The surface covered by this binder was a largely hydrophobic patch, with strands on one side, helices on the other and acidic residues along the helical rim. It belonged to 11050_t:CDS:1, a protein from Mucoromycota, of which this sequence may be a single domain.

The target: MEGLKAVTVTDRDGVILIKSVSNDVSQRVLEPALSTTFAVISDQASKLGLKKNKSIVSLFGIFQIVQFNHTPLITTLVADSDSNTGVLLDLGDELKEITDIISSALSDRQVI

The starting design, an 81-residue minibinder: SSERKSFMKIILKLAAKAILRAAKRLAGDFDFDYDDLDIDSEDDFEEFLEEIAKRNPSLKPIVEPIRRAFKRMSRLIERAQ

Predicted complex (target, then binder):
């Protein structure tokens, strides 16, 4: 089986803002630890002197997780391990336009 | 295929939920429950976008970028097949 199983958009504490999850994936993809772990690893990677880390790909036996630094938000894609990683990375780039709209909408009421 | 349809369904629902969340923050008078969305196809999604823009013209600046992003994502998924 090939394909995207879940997409979440969270803040850095892992609080879910929006999600789309298939019926055949573990509820564990919704756990805050998935995003908080990314935030820690991304911050450490950014200390390498190569500028801000943009994304991390984690390959497991049955699935892969592709996460994006969509500051101030974190976007997480969970897909079958044999999914095309390049397509997942390109999807994240397109999803940034959507996550930017969300973050802008959330902050407009704060500042006025 | 059924796998492509499942892939697209996840993206369709995410894009719709993004619009509804933004609409709730900006307008405050919009539809209430993301989980009640019955969006299973690209045609359903287009109908949803038209209905939102019709009911709330002030949301058009949010709807159009999401429509464009969705179309690009759909094309990416098609090319991967």
């Amino acid at each position: 089986m090939e394909g995207l199983k879940a997409v979440t958009v969270t803040d850095r504490d892992g609080v879910i803002l929006i999600k789309s999850v298939s019926n055949d994936v573990s509820q564990r993809v919704l756990e805050p630890a998935l995003s908080t772990t990314f935030a820690v690893i991304s911050d450490q990677a950014s200390k390498l002197g190569l500028k801000k880390n943009k994304s991390i790909v984690s390959l497991f036996g049955i699935f892969q997780i592709v996460q994006f630094n969509h500051t101030p938000l974190i976007t997480t894609l969970v897909a079958d391990s044999d999914s095309n990683t390049g397509v997942l990375l390109d999807l994240g780039d397109e999803l940034k336009e959507i996550t930017d709209i969300i973050s802008s909408a959330l902050s407009d009421r704060q500042v006025i | 295929s059924s796998e492509r349809k499942s892939f697209m369904k996840i993206i369709l629902k995410l894009a719709a939920k993004a619009i509804l969340r933004a609409a709730k923050r900006l307008a405050g008078d919009f539809d209430f429950d993301y989980d009640d969305l019955d969006i299973d196809s690209e045609d359903d999604f287009e109908e949803f976008l038209e209905e939102i823009a019709k009911r709330n013209p002030s949301l058009k600046p949010i709807v159009e970028p999401i429509r464009r992003a969705f179309k690009r994502m759909s094309r990416l998924i098609e090319r991967a097949q």

The binder's first helix lay along the target's N-terminus and strands and reached over to I102, A105 and L106. Its third helix followed the target's helical surface from V87 to I101. Every structure here was predicted, and every outcome was computed from those structures rather than measured.

Trial 1 made the edit I10V in the binder's first helix, and the modelled interface deteriorated. Isoleucine had packed against the target's L4, K5 and S20, with a backbone hydrogen bond to S20. Valine is only one carbon smaller, yet the variant could not be placed on the target with confidence. The site may have needed isoleucine's particular shape.

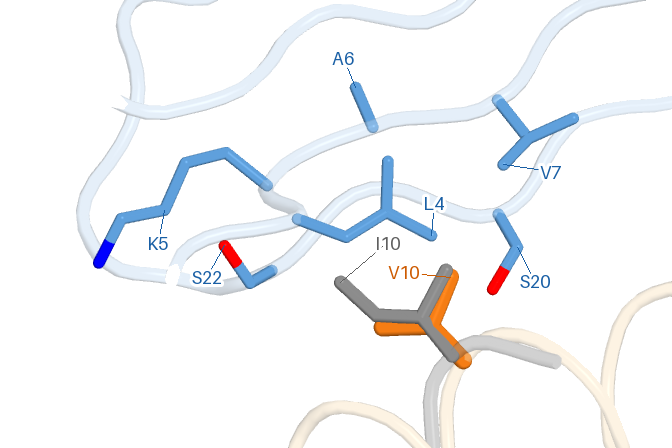
Binder edit I10V beside target residues L4, K5, V7 and S20, with the old side chain gray, the new one orange and the target's residues blue. These views use one predicted model apiece and draw its polar contacts as dashes; the text counts only contacts that most of the models share.

Trial 2, R72P in the third helix, scored below the current lead, which was still the starting design. The arginine had formed salt bridges with the target's E94 and E97. Proline has no charge and tends to disrupt a helix, and either could explain why no reliable pose emerged.

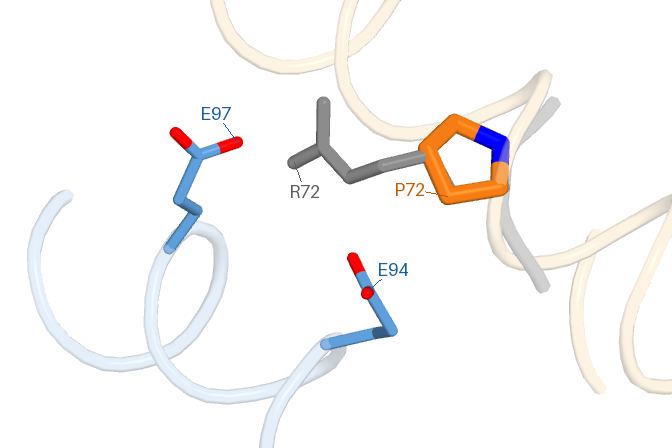
Binder edit R72P with the target's E94 and E97.

In trial 3, I66M underperformed in silico. This third-helix isoleucine had rested on the target's I98 and I101. Methionine is also hydrophobic, but the variant's placement was uncertain, perhaps because a long, flexible chain fitted there less well than a compact, branched one.

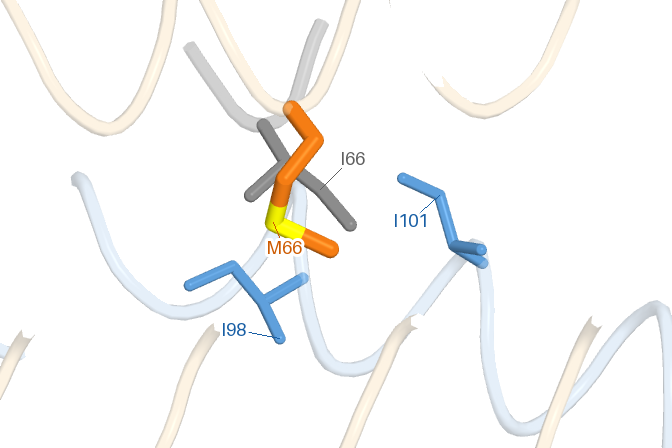
Binder edit I66M with the target's I98 and I101.

With L14Q, in trial 4, the modelled interface deteriorated. The leucine had sat on the target's strands, against V7, I18, K19 and S20. The prediction gave no trustworthy arrangement for the variant, but a polar amide was probably a poor match for that greasy spot.

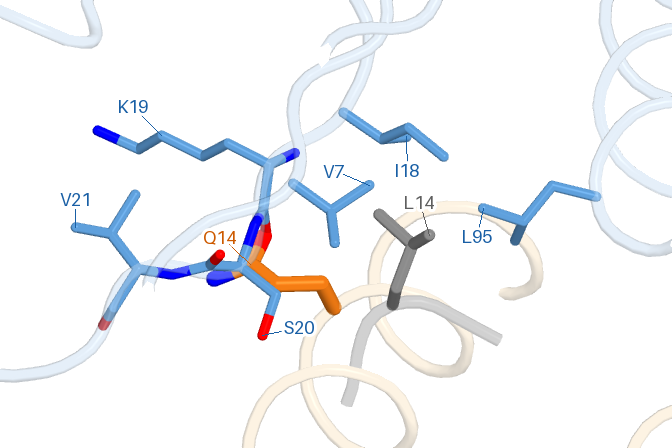
Binder edit L14Q, overlaid on the earlier design's pose, with the target's V7, I18, K19 and S20.

Trial 5 introduced P65R, and the modelled interface improved greatly. The third-helix proline had only grazed the target's E97 and I101. Arginine formed a salt bridge with E97 and packed against I101, a natural fit for a side chain with a charged tip on a hydrocarbon stem. Elsewhere, the binder's R72 gave up its own bridge to E97, and its K17 gained contact with the target's I18. Removing proline may also have steadied the helix. This design became the current lead.

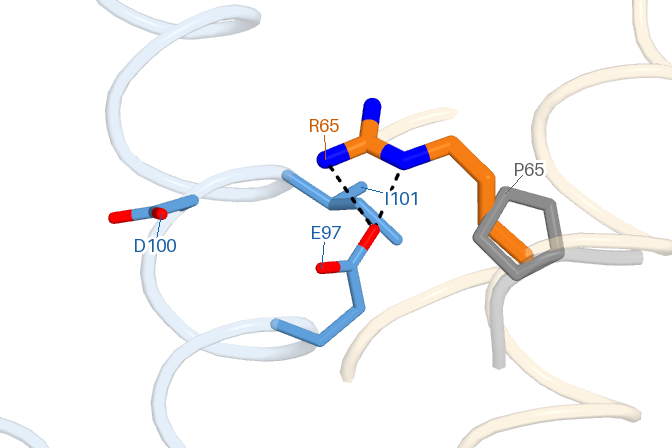
Binder edit P65R with the target's E97, D100 and I101.

Trial 6 added F7Y in the first helix and scored far above the current lead. In that lead, phenylalanine had touched the target's G3 and L4. Tyrosine kept those and also reached L88 and L91, as phenylalanine had in the starting design. The binder's S6 gained a hydrogen bond to the backbone of target L4, its E3 met target E2, and its R21 met target I102, while its R25 lost a hydrogen bond to the backbone of L106. Changes that widespread suggested a slight reseating of the helix. The current lead now carried both P65R and F7Y.

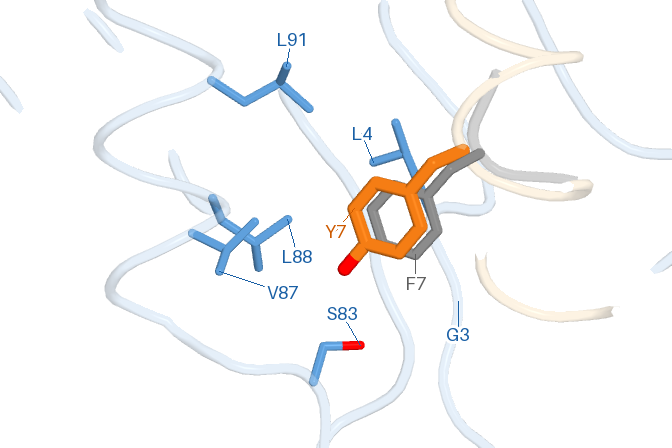
Binder edit F7Y with the target's G3, L4, L88 and L91.

Trial 7 changed the same position again, Y7I, and scored about level with the current lead. Isoleucine touched the target's E2 and L4 but no longer G3, L88 or L91. The binder's S6 lost its hydrogen bond, and its I10 lost contact with target V7 and V21. The contacts did not explain the tie, and they cautioned against crediting tyrosine's gain to its ring or that hydrogen bond. Tyrosine stayed.

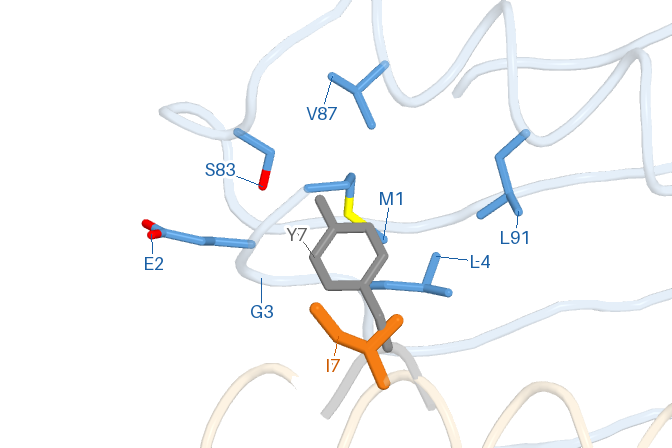
Binder edit Y7I with the target's E2, G3, L4 and L91.

M73L, in trial 8, left the modelled interface about as good as before. Methionine had packed from the third helix onto the target's L91, E94 and L95, and leucine kept all but L91. A somewhat shorter hydrophobic side chain apparently sufficed, but the edit was not carried forward.

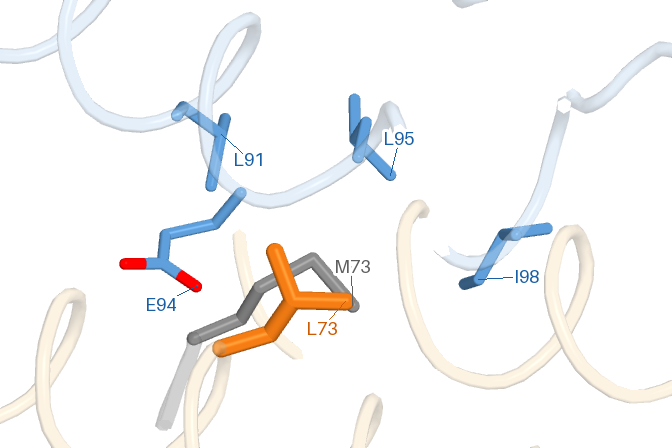
Binder edit M73L with the target's L91, E94 and L95.

Trial 9, A69T, performed much like the current lead in silico. Alanine had touched the target's E97. Threonine added I98, and farther along the third helix the binder's I77 met target L91. There seemed to be room for a slightly larger residue, without a clear reward, so alanine remained.

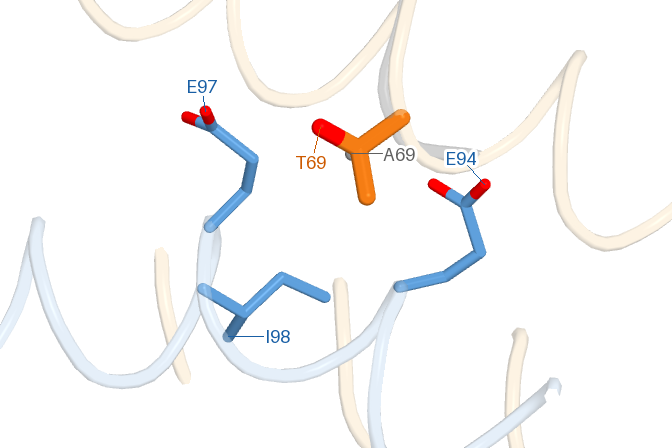
Binder edit A69T with the target's E94, E97 and I98.

In trial 10, K17A made no appreciable difference to the modelled interface. The first-helix lysine had packed on the target's I18 and hydrogen-bonded to the backbone of K19. Alanine kept only the packing, and the binder's E3 stopped packing on target E2. The lysine's bond was probably worth little, as is common where water competes. The current lead was unchanged.

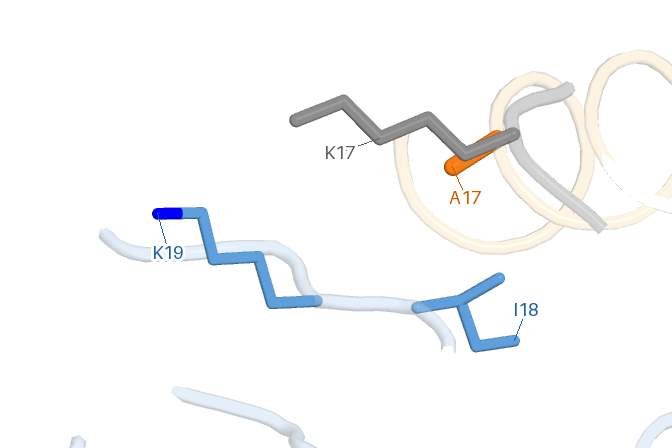
Binder edit K17A with the target's I18 and K19.

Trial 11 brought R25H, which scored on a par with the current lead. Arginine had lain against the target's A105, L106 and R109. Histidine lost A105, kept the others and added a backbone hydrogen bond with R109. This edge of the interface did not seem to need a full positive charge, though the edit was not kept.

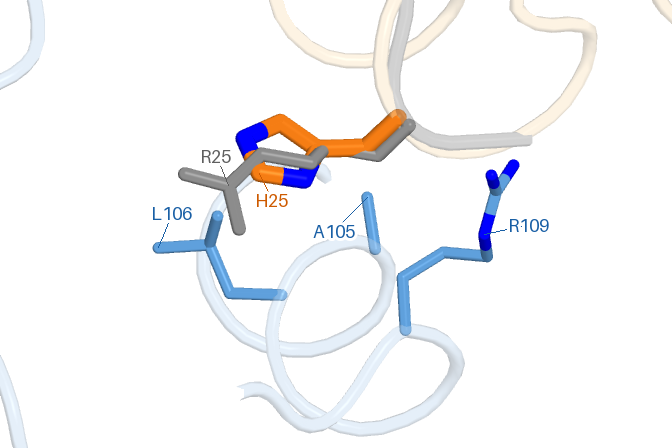
Binder edit R25H with the target's A105, L106 and R109.

With R21Y, in trial 12, the modelled interface held steady. Arginine had packed on the target's L17 and I102 and hydrogen-bonded to the L17 backbone. Tyrosine gave up the bond but extended the packing to I18 and A105. The hydrophobic gain may have balanced the polar loss, and arginine was retained.

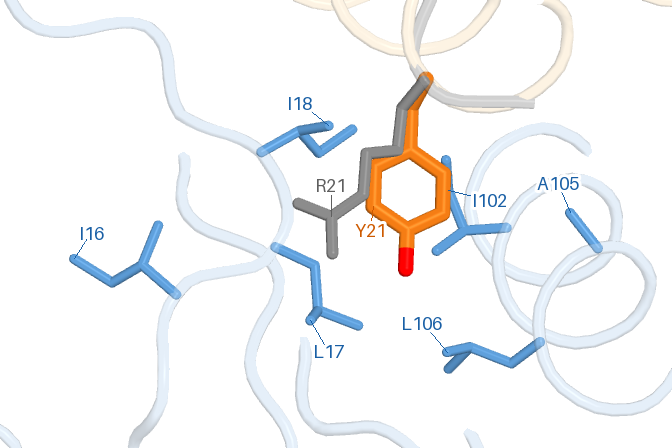
Binder edit R21Y with the target's L17, I18, I102 and A105.

Trial 13, I10Y, scored far below the current lead. By then the isoleucine touched the target's L4, V7, S20, V21 and S22. Tyrosine kept the backbone hydrogen bond to S20 and added a hydrogen bond to S22, but traded V7 for K5, while the binder's R21 lost target I102. The ring may have fitted poorly enough to shift the helix. Together with valine, it suggested a site sensitive to shape.

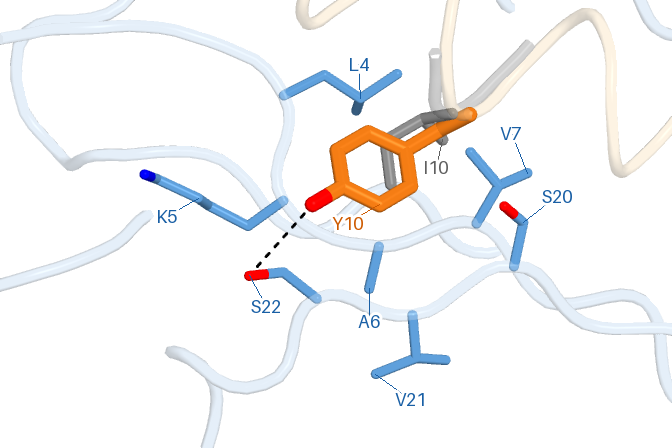
Binder edit I10Y with the target's L4, K5, V7, S20 and S22.

Trial 14 tested L76R, and the modelled interface deteriorated sharply. The third-helix leucine had packed against the target's D90. Arginine formed salt bridges with D90 and E94, which looked attractive, although the binder's R21 again lost target I102. The contacts hardly accounted for so large a drop. Possibly the new charge crowded the binder's R72, already paired with E94, or leucine's nonpolar cover was missed.

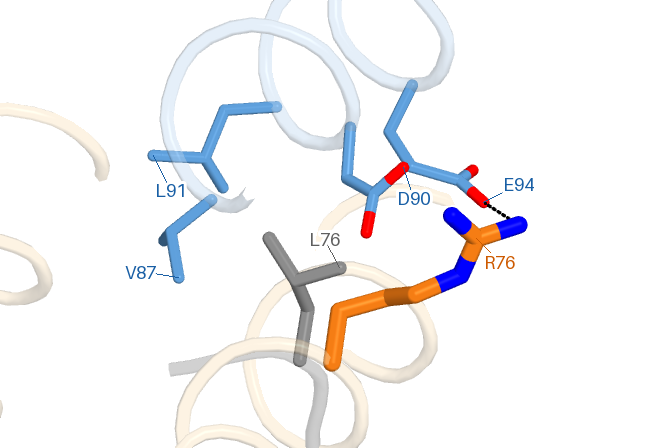
Binder edit L76R with the target's V87, D90, L91 and E94.

In trial 15, L14W underperformed the current lead in silico. Tryptophan kept the target's V7 and I18, left K19 and S20, and reached toward V9, L95, I98 and T99. Its neighbors shifted too: binder I10 exchanged target V21 for A6, binder I11 lost L91, and binder R21 lost I102, although binder R25 regained its bond to the L106 backbone. The bulk probably disturbed the helix's seating. With glutamine also faring worse, the site appeared to prefer a medium-sized hydrophobic residue.

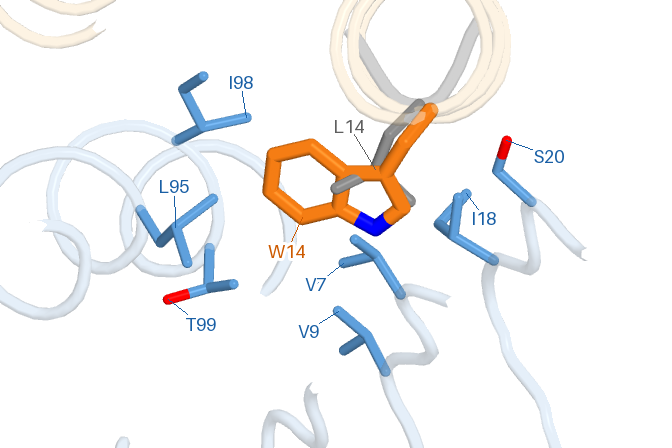
Binder edit L14W with the target's V7, V9, I18, L95, I98 and T99.

Trial 16, I10L, scored below the current lead. Leucine kept the target's L4, S20 and V21 and the backbone hydrogen bond, but lost V7 and S22 and picked up K5. Since leucine and isoleucine are the same size, branching was the likely difference. Smaller, larger and differently branched replacements had all done worse at this position.

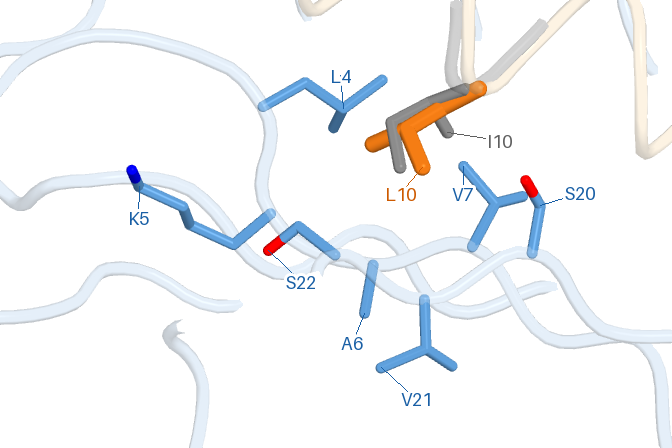
Binder edit I10L with the target's L4, K5, V7, S20 and S22.

The best design overall was therefore the one from trial 6, carrying P65R and F7Y. It scored far above the starting design, and its interface was predicted with confidence.

Its sequence: SSERKSYMKIILKLAAKAILRAAKRLAGDFDFDYDDLDIDSEDDFEEFLEEIAKRNPSLKPIVERIRRAFKRMSRLIERAQ

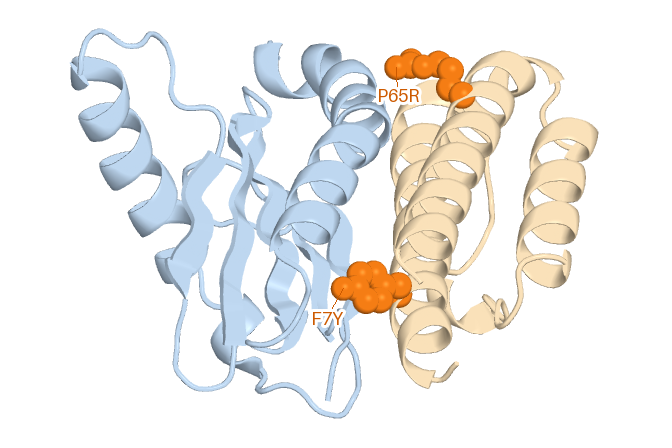
The whole final complex, with the target pale blue, the binder pale orange and the side chains that differ from the start as orange spheres.

What the predictions favored against this target was closely fitted hydrophobic packing, with positive charge at particular points on the acidic rim. On the strand side, that meant isoleucine at binder position 10, against the target's L4, V7 and S20, and leucine at 14, against V7 and I18. At binder position 7, beside the target's L4, tyrosine outperformed phenylalanine, and isoleucine did about as well as tyrosine. On the helical side, the predictions favored binder arginines at 65 and 72, facing the target's E97 and E94, along with isoleucine at 66 against I101 and leucine at 76 against D90. Binder positions 17, 21, 25, 69 and 73 each tolerated the substitution tried.

The predictions argued against proline at binder positions 65 and 72, reshaping 10 or 66, a polar or bulky residue at 14, and arginine at 76. Extra salt bridges or wider contact did not by themselves raise predicted binding, which seemed to depend more on how well each side chain fitted its site.